A Worked Example in Minibinder Design Against a Diguanylate Cyclase

The target in this example is a diguanylate cyclase from Paraburkholderia, a member of the enzyme family that makes the signalling molecule cyclic di-GMP. The sequence used may be only one domain of the protein.

Target sequence: MKGALSDRSLLSVAIIDLDDFKVINDHYGHPAGDRVLQNFAIEVSRQLRRTDLFGRLGGEEFAIFFPQTGREQAAGLIESILSSASVSKTQADQPRWTFSAGIDECGFDDTLSDLISRADAALYRAKRKGKGRVELAGSHSLTPA

The binder is a minibinder of 63 residues.

Starting design: SSFSLEELGALGVKIEEREEDGEKKTYVHLKLGPNNKRKEFEIEDEEEVKKFLEFLRELEERR

Every structure, contact and ranking described here was computed; nothing was measured in an assay, and whether any of these designs binds is unknown.

The site on the target was largely greasy. Leu11, Val13, Leu53, Leu57, Phe65, Phe66 and Leu112 offered nonpolar surface, while Ser9, Arg50 and Cys106 offered backbone groups for hydrogen bonding and Asp109 a negative charge. In the starting model, the binder met this site mainly with its second helix. Phe52 lay against Leu53, Phe65 and Leu112 of the target, and Phe55 against Leu11, Val13, Phe65, Phe66 and Pro67. Near the end of the same helix, Leu59 covered Leu11, Cys106 and Leu112, and Arg62 hydrogen-bonded to Ser9 and to the backbone of Cys106. Binder strands added Leu32 against Ile116 and Phe41 against Leu57 and Phe65. At each step below, a mutation was made in the best design so far, the incumbent.

The first step tested p.Glu48Gln, on the second helix. It ranked worse than the incumbent, here the starting design. Glu48 had rested against the target's Leu53, and Gln48 did the same, although the binder's pose shifted. The contact itself therefore doesn't explain the result; loss of the negative charge may have contributed.

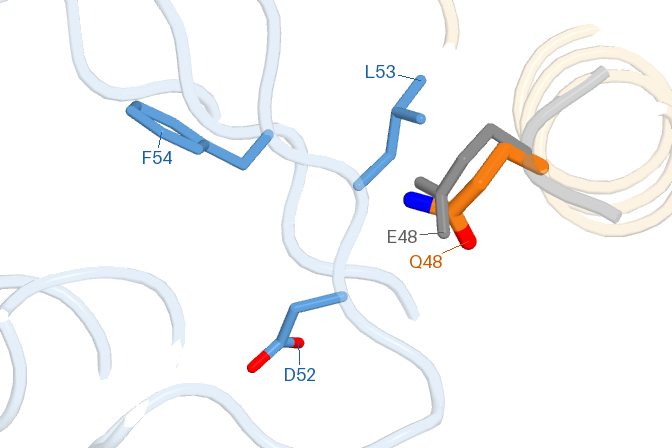
Close-up of p.Glu48Gln, with the old side chain in gray, the new one in orange and the target's Asp52, Leu53 and Phe54 in blue. Only one of the repeated predictions is pictured each time, with dashes for its possible hydrogen bonds; the text counts only contacts that most of the models share.

The next step tested p.Ile43Leu, in the loop before the second helix. It ranked better and became the incumbent. Ile43 had made no steady contact with the target, whereas Leu43 lay against Leu53. The backbone of the binder's Gly33 also gained a hydrogen bond to Ser113. The added nonpolar contact probably helped, since leucine brings the same greasiness as isoleucine in a different shape.

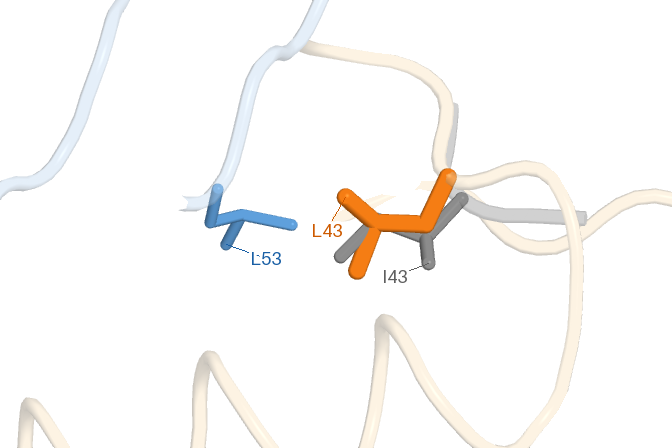
Close-up of p.Ile43Leu beside the target's Leu53.

The mutation p.Phe55Leu followed, in the middle of the second helix. It scored below the incumbent, which was kept. Phe55 had covered Leu11, Val13, Phe65, Phe66 and Pro67; Leu55 kept only Leu11, Phe65 and Pro67. Binder Leu30 gained Ile116, but contacts from Glu58, Leu59 and Arg63 were lost. The likely reason is size: leucine is smaller than phenylalanine and covered less of this broad nonpolar patch.

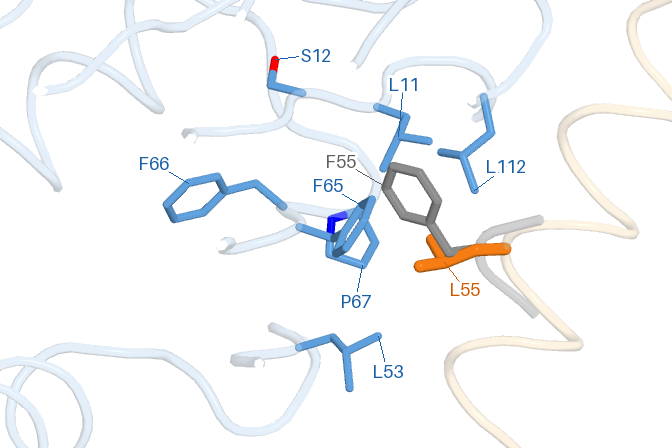
Close-up of p.Phe55Leu with the target's Leu11, Ser12, Leu53, Phe65, Phe66, Pro67 and Leu112.

Position 48 was then changed by p.Glu48Asp. This variant scored above the incumbent and replaced it. Asp48 still lay against Leu53, as Glu48 had, and the backbone of binder Lys31 lost a hydrogen bond to Ser113. Nothing in these contacts accounts for the gain. Aspartate is shorter than glutamate but keeps the negative charge, which fits the idea that the charge matters here without proving it.

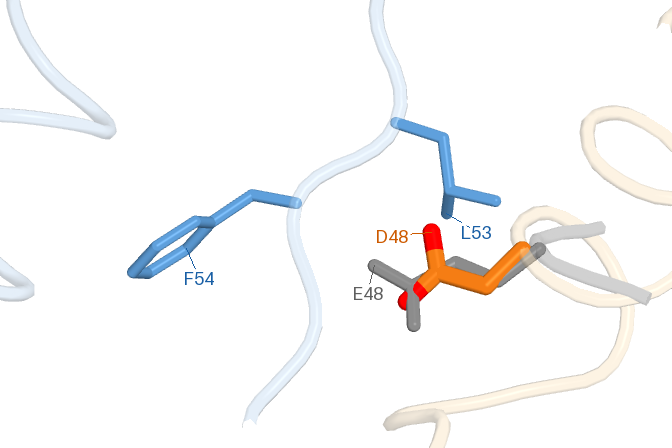
Close-up of p.Glu48Asp with the target's Leu53 and Phe54.

The step after that made p.Glu42Pro, at the end of the third strand. It ranked better, and the incumbent now carried Pro42 as well. Glu42 had shared a backbone-to-backbone hydrogen bond with the target's Arg56; Pro42 only grazed that residue. Elsewhere, binder Leu11 and Gly12 gained backbone hydrogen bonds to Leu112 and Ser113, and Val13 settled against Leu112. In exchange, Leu32 and Gly33 lost contacts with Ser113, and Lys39 lost Ile116. The new contacts around Leu112 may have outweighed the losses, though the model can't show this directly.

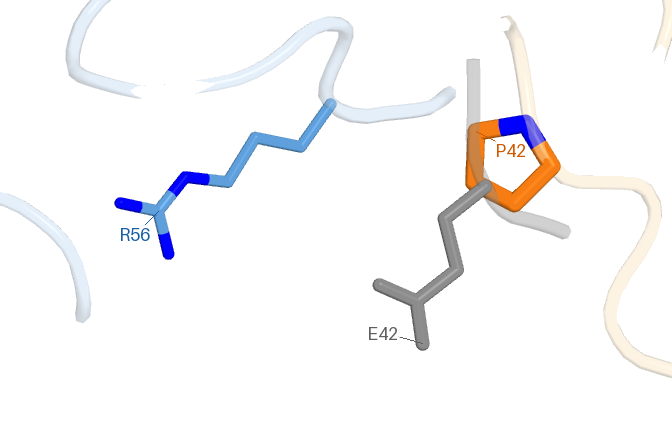
Close-up of p.Glu42Pro with the target's Arg56.

Near the end of the second helix, p.Glu61Ala was tried. It ranked about level with the incumbent, which stayed in place. Glu61 had no steady contact with the target, and Ala61 made only a glancing one with Lys2. A side chain that touches so little would be expected to matter little.

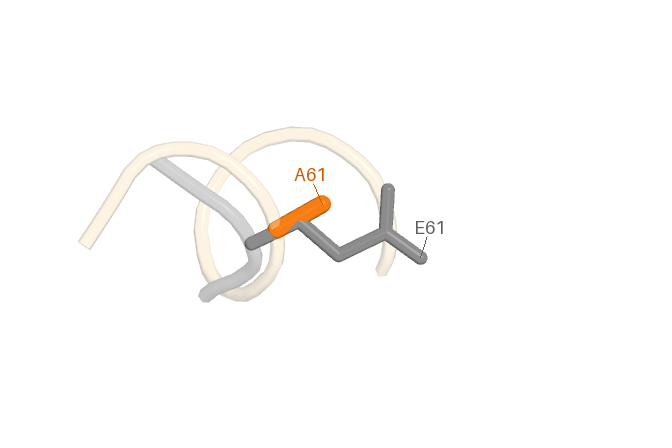
Close-up of p.Glu61Ala, where no target residue is close enough to be drawn.

One residue along, the mutation was p.Arg62Trp. It ranked far worse and was not carried forward. Arg62 had hydrogen-bonded through its side chain to the backbone of Ser9 and Cys106 while lying against Leu11 and Cys106. With Trp62 the prediction settled on no trustworthy pose, so its contacts can't be read. Tryptophan is bulky and lacks arginine's positive charge, and either difference could be to blame.

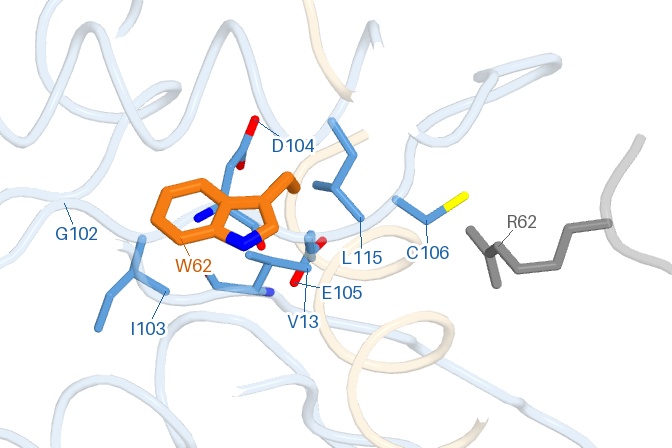
Close-up of p.Arg62Trp, the variant laid onto the incumbent's pose, with the target's Val13, Gly102, Ile103, Asp104, Glu105, Cys106 and Leu115.

On the inner part of the same helix, p.Lys51Arg came next. Its score was close to the incumbent's, and the incumbent stayed. The side chain of Lys51 had hydrogen-bonded to the backbone of Arg50 and Asp52 and lain against Leu53. Arg51 kept the bond to Arg50 and the contact with Leu53, lost the bond to Asp52 and added contact with Thr51. Leu43 also rested on Leu53 again. Both side chains are long and positively charged, which probably explains the near tie.

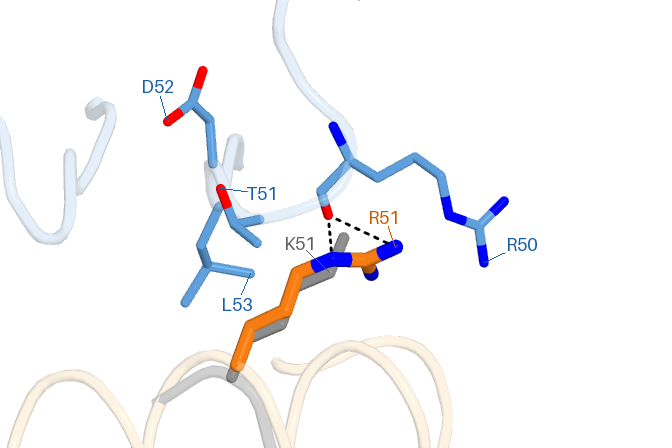
Close-up of p.Lys51Arg with the target's Arg50, Thr51, Asp52 and Leu53.

In the third strand, p.Glu40Thr was tested. It ranked worse, leaving the incumbent unchanged. Glu40 and Thr40 alike only brushed Arg56 and Leu57. The differences lay elsewhere: Leu30 and Leu56 gained Leu112 and the backbone of Lys31 bonded to Ser113, while Leu32 lost Ile15 and Asp120 and the backbone of Gly33 lost its bond to Asp120. This mixed exchange doesn't clearly explain the drop.

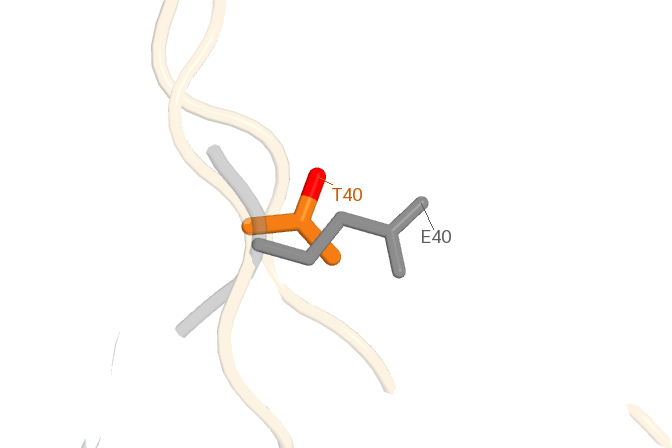
Close-up of p.Glu40Thr, where no target residue is close enough to be drawn.

Position 51 was revisited with p.Lys51Leu. It scored far below the incumbent, which was retained. The hydrogen bonds from Lys51 to the backbone of Arg50 and Asp52 disappeared, and Leu51 lay against Phe65 and Leu112 in a different overall pose. Leucine's side chain is nonpolar and can't form such hydrogen bonds, a likely part of the loss.

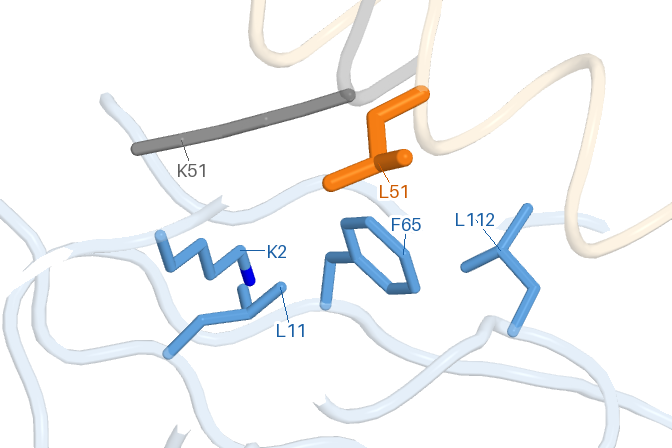
Close-up of p.Lys51Leu, the old binder laid onto the new pose, with the target's Lys2, Leu11, Phe65 and Leu112.

The mutation p.Phe41Glu, also in the third strand, was next. It ranked far worse, and Phe41 stayed. That ring had been surrounded by Leu53, Phe54, Gly55, Leu57, Ala63 and Phe65 of the target. With Glu41 no pose could be predicted with confidence. A negative charge is poorly suited to so nonpolar a setting, which probably accounts for the result.

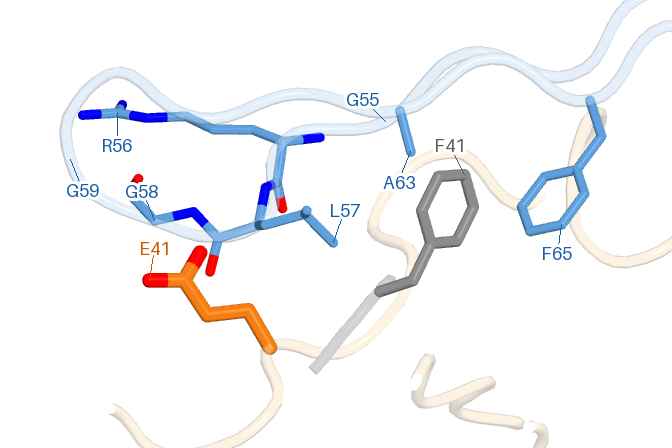
Close-up of p.Phe41Glu, the variant laid onto the incumbent's pose, with the target's Gly55, Arg56, Leu57, Gly58, Gly59, Ala63 and Phe65.

Early in the second helix, p.Glu47Ala was tried. It ranked about the same, so the incumbent remained. Glu47 had only skimmed Arg50, and Ala47 made no steady contact. Binder Glu58 gained a side-chain hydrogen bond to the backbone of Gln68, with no clear effect on rank. So slight a contact was probably worth little.

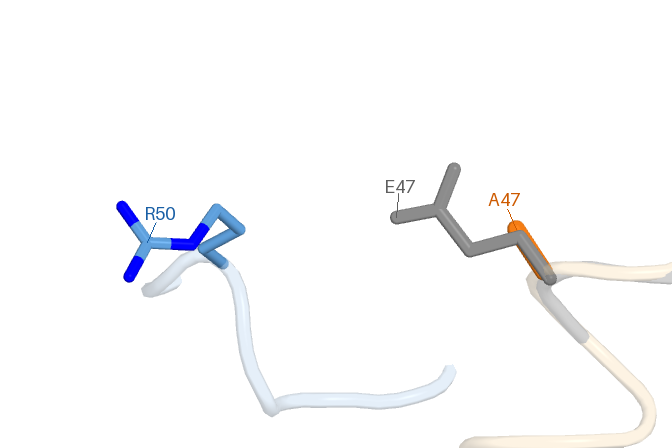
Close-up of p.Glu47Ala with the target's Arg50.

The loop position 43 was changed again, by p.Leu43Phe. This ranked far worse, and Leu43 was kept. In the incumbent, Leu43 made only light contact with Leu53; with Phe43 the model gave no reliable pose. Phenylalanine is larger than leucine, and the loop may not have had room for it.

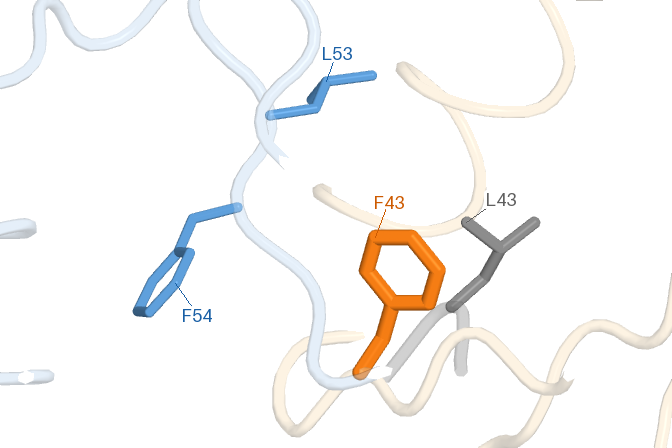
Close-up of p.Leu43Phe with the target's Leu53 and Phe54.

A second mutation at position 40 was p.Glu40Gln. It ranked level with the incumbent, which was not replaced. Gln40 brushed Arg56 and Leu57 just as Glu40 had. Because glutamine is close in size to glutamate but uncharged, the negative charge at this position appears to matter little.

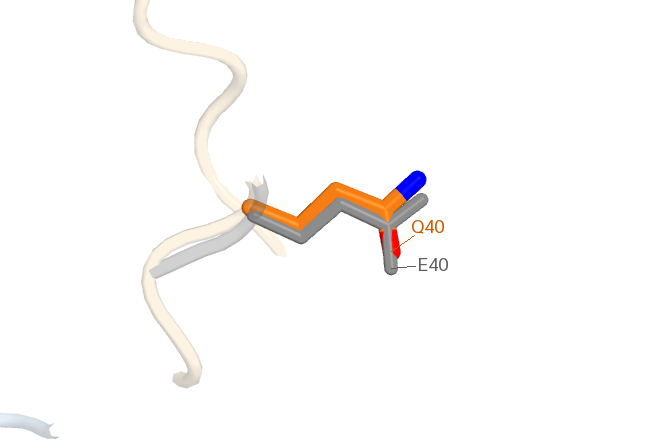
Close-up of p.Glu40Gln, where no target residue is close enough to be drawn.

In the second strand, p.Lys31Arg was tested. Its rank was essentially unchanged, and the incumbent stood. Both Lys31 and Arg31 touched Ile116 only lightly. The swap preserved the positive charge at a position with little contact, so a small effect would be expected.

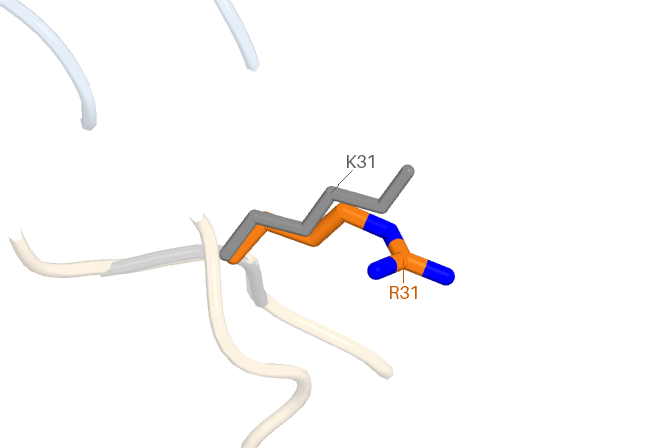
Close-up of p.Lys31Arg, where no target residue is close enough to be drawn.

At the binder's last residue, p.Arg63Gln was tried. It scored about the same as the incumbent, which was kept. Arg63 had formed a salt bridge with Asp109; Gln63 instead hydrogen-bonded to the backbone of Asp110, and Glu58 gained a bond to the backbone of Gln68. These new polar contacts may have made up for the lost salt bridge.

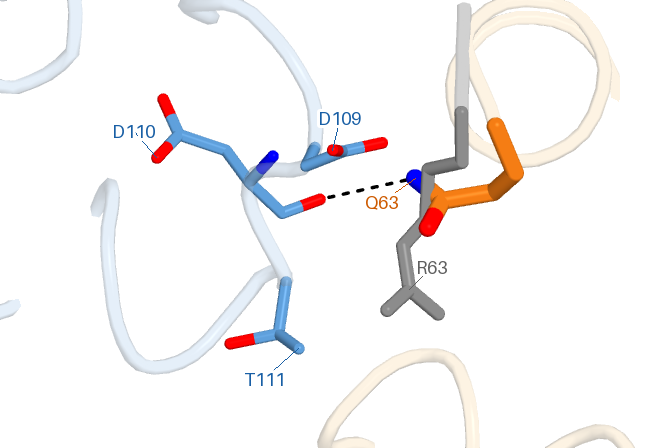
Close-up of p.Arg63Gln with the target's Asp109, Asp110 and Thr111.

The best design of the run was therefore the incumbent carrying p.Glu42Pro + p.Ile43Leu + p.Glu48Asp. It ranked far better than the starting design, and its interface was predicted with confidence.

Final design: SSFSLEELGALGVKIEEREEDGEKKTYVHLKLGPNNKRKEFPLEDEEDVKKFLEFLRELEERR

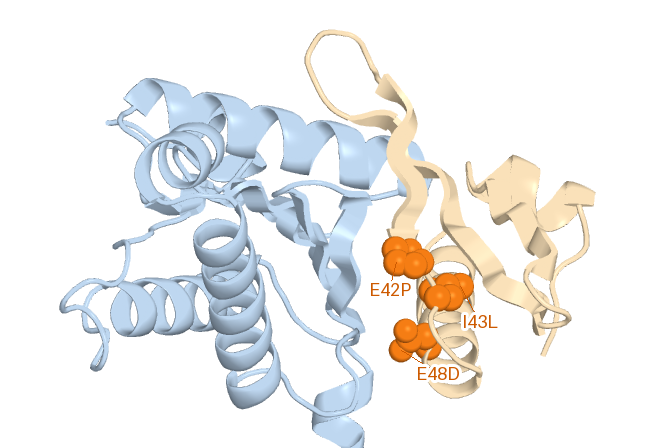
The whole final complex, with the target in pale blue, the binder in pale orange and the side chains that differ from the start as orange spheres.

For this target, the predictions favor a binder with a nonpolar core framed by a few well-placed polar groups. Position 41 needs a greasy side chain such as phenylalanine, and a charge there should be avoided. Position 55 favors the full size of phenylalanine over leucine. Phe52 and Leu59 also cover the nonpolar patch, but neither was varied, so their importance is inferred from contacts alone. Position 43 favors leucine over both isoleucine and the larger phenylalanine.

Around this core, position 51 wants a long, positively charged side chain that can reach backbone groups: lysine and arginine ranked alike, and leucine far worse. Arg62 appears to do similar work near Ser9 and Cys106, and tryptophan was a poor substitute. At position 48 an acid is favored, aspartate above glutamate, though the contacts don't say why. Proline suits position 42 despite the lost backbone bond. Position 40 accepted glutamine but not threonine, for reasons that remain unclear. Positions 31, 47, 61 and 63 tolerated the single changes tried, so they offer some freedom, and even the salt bridge to Asp109 seems replaceable.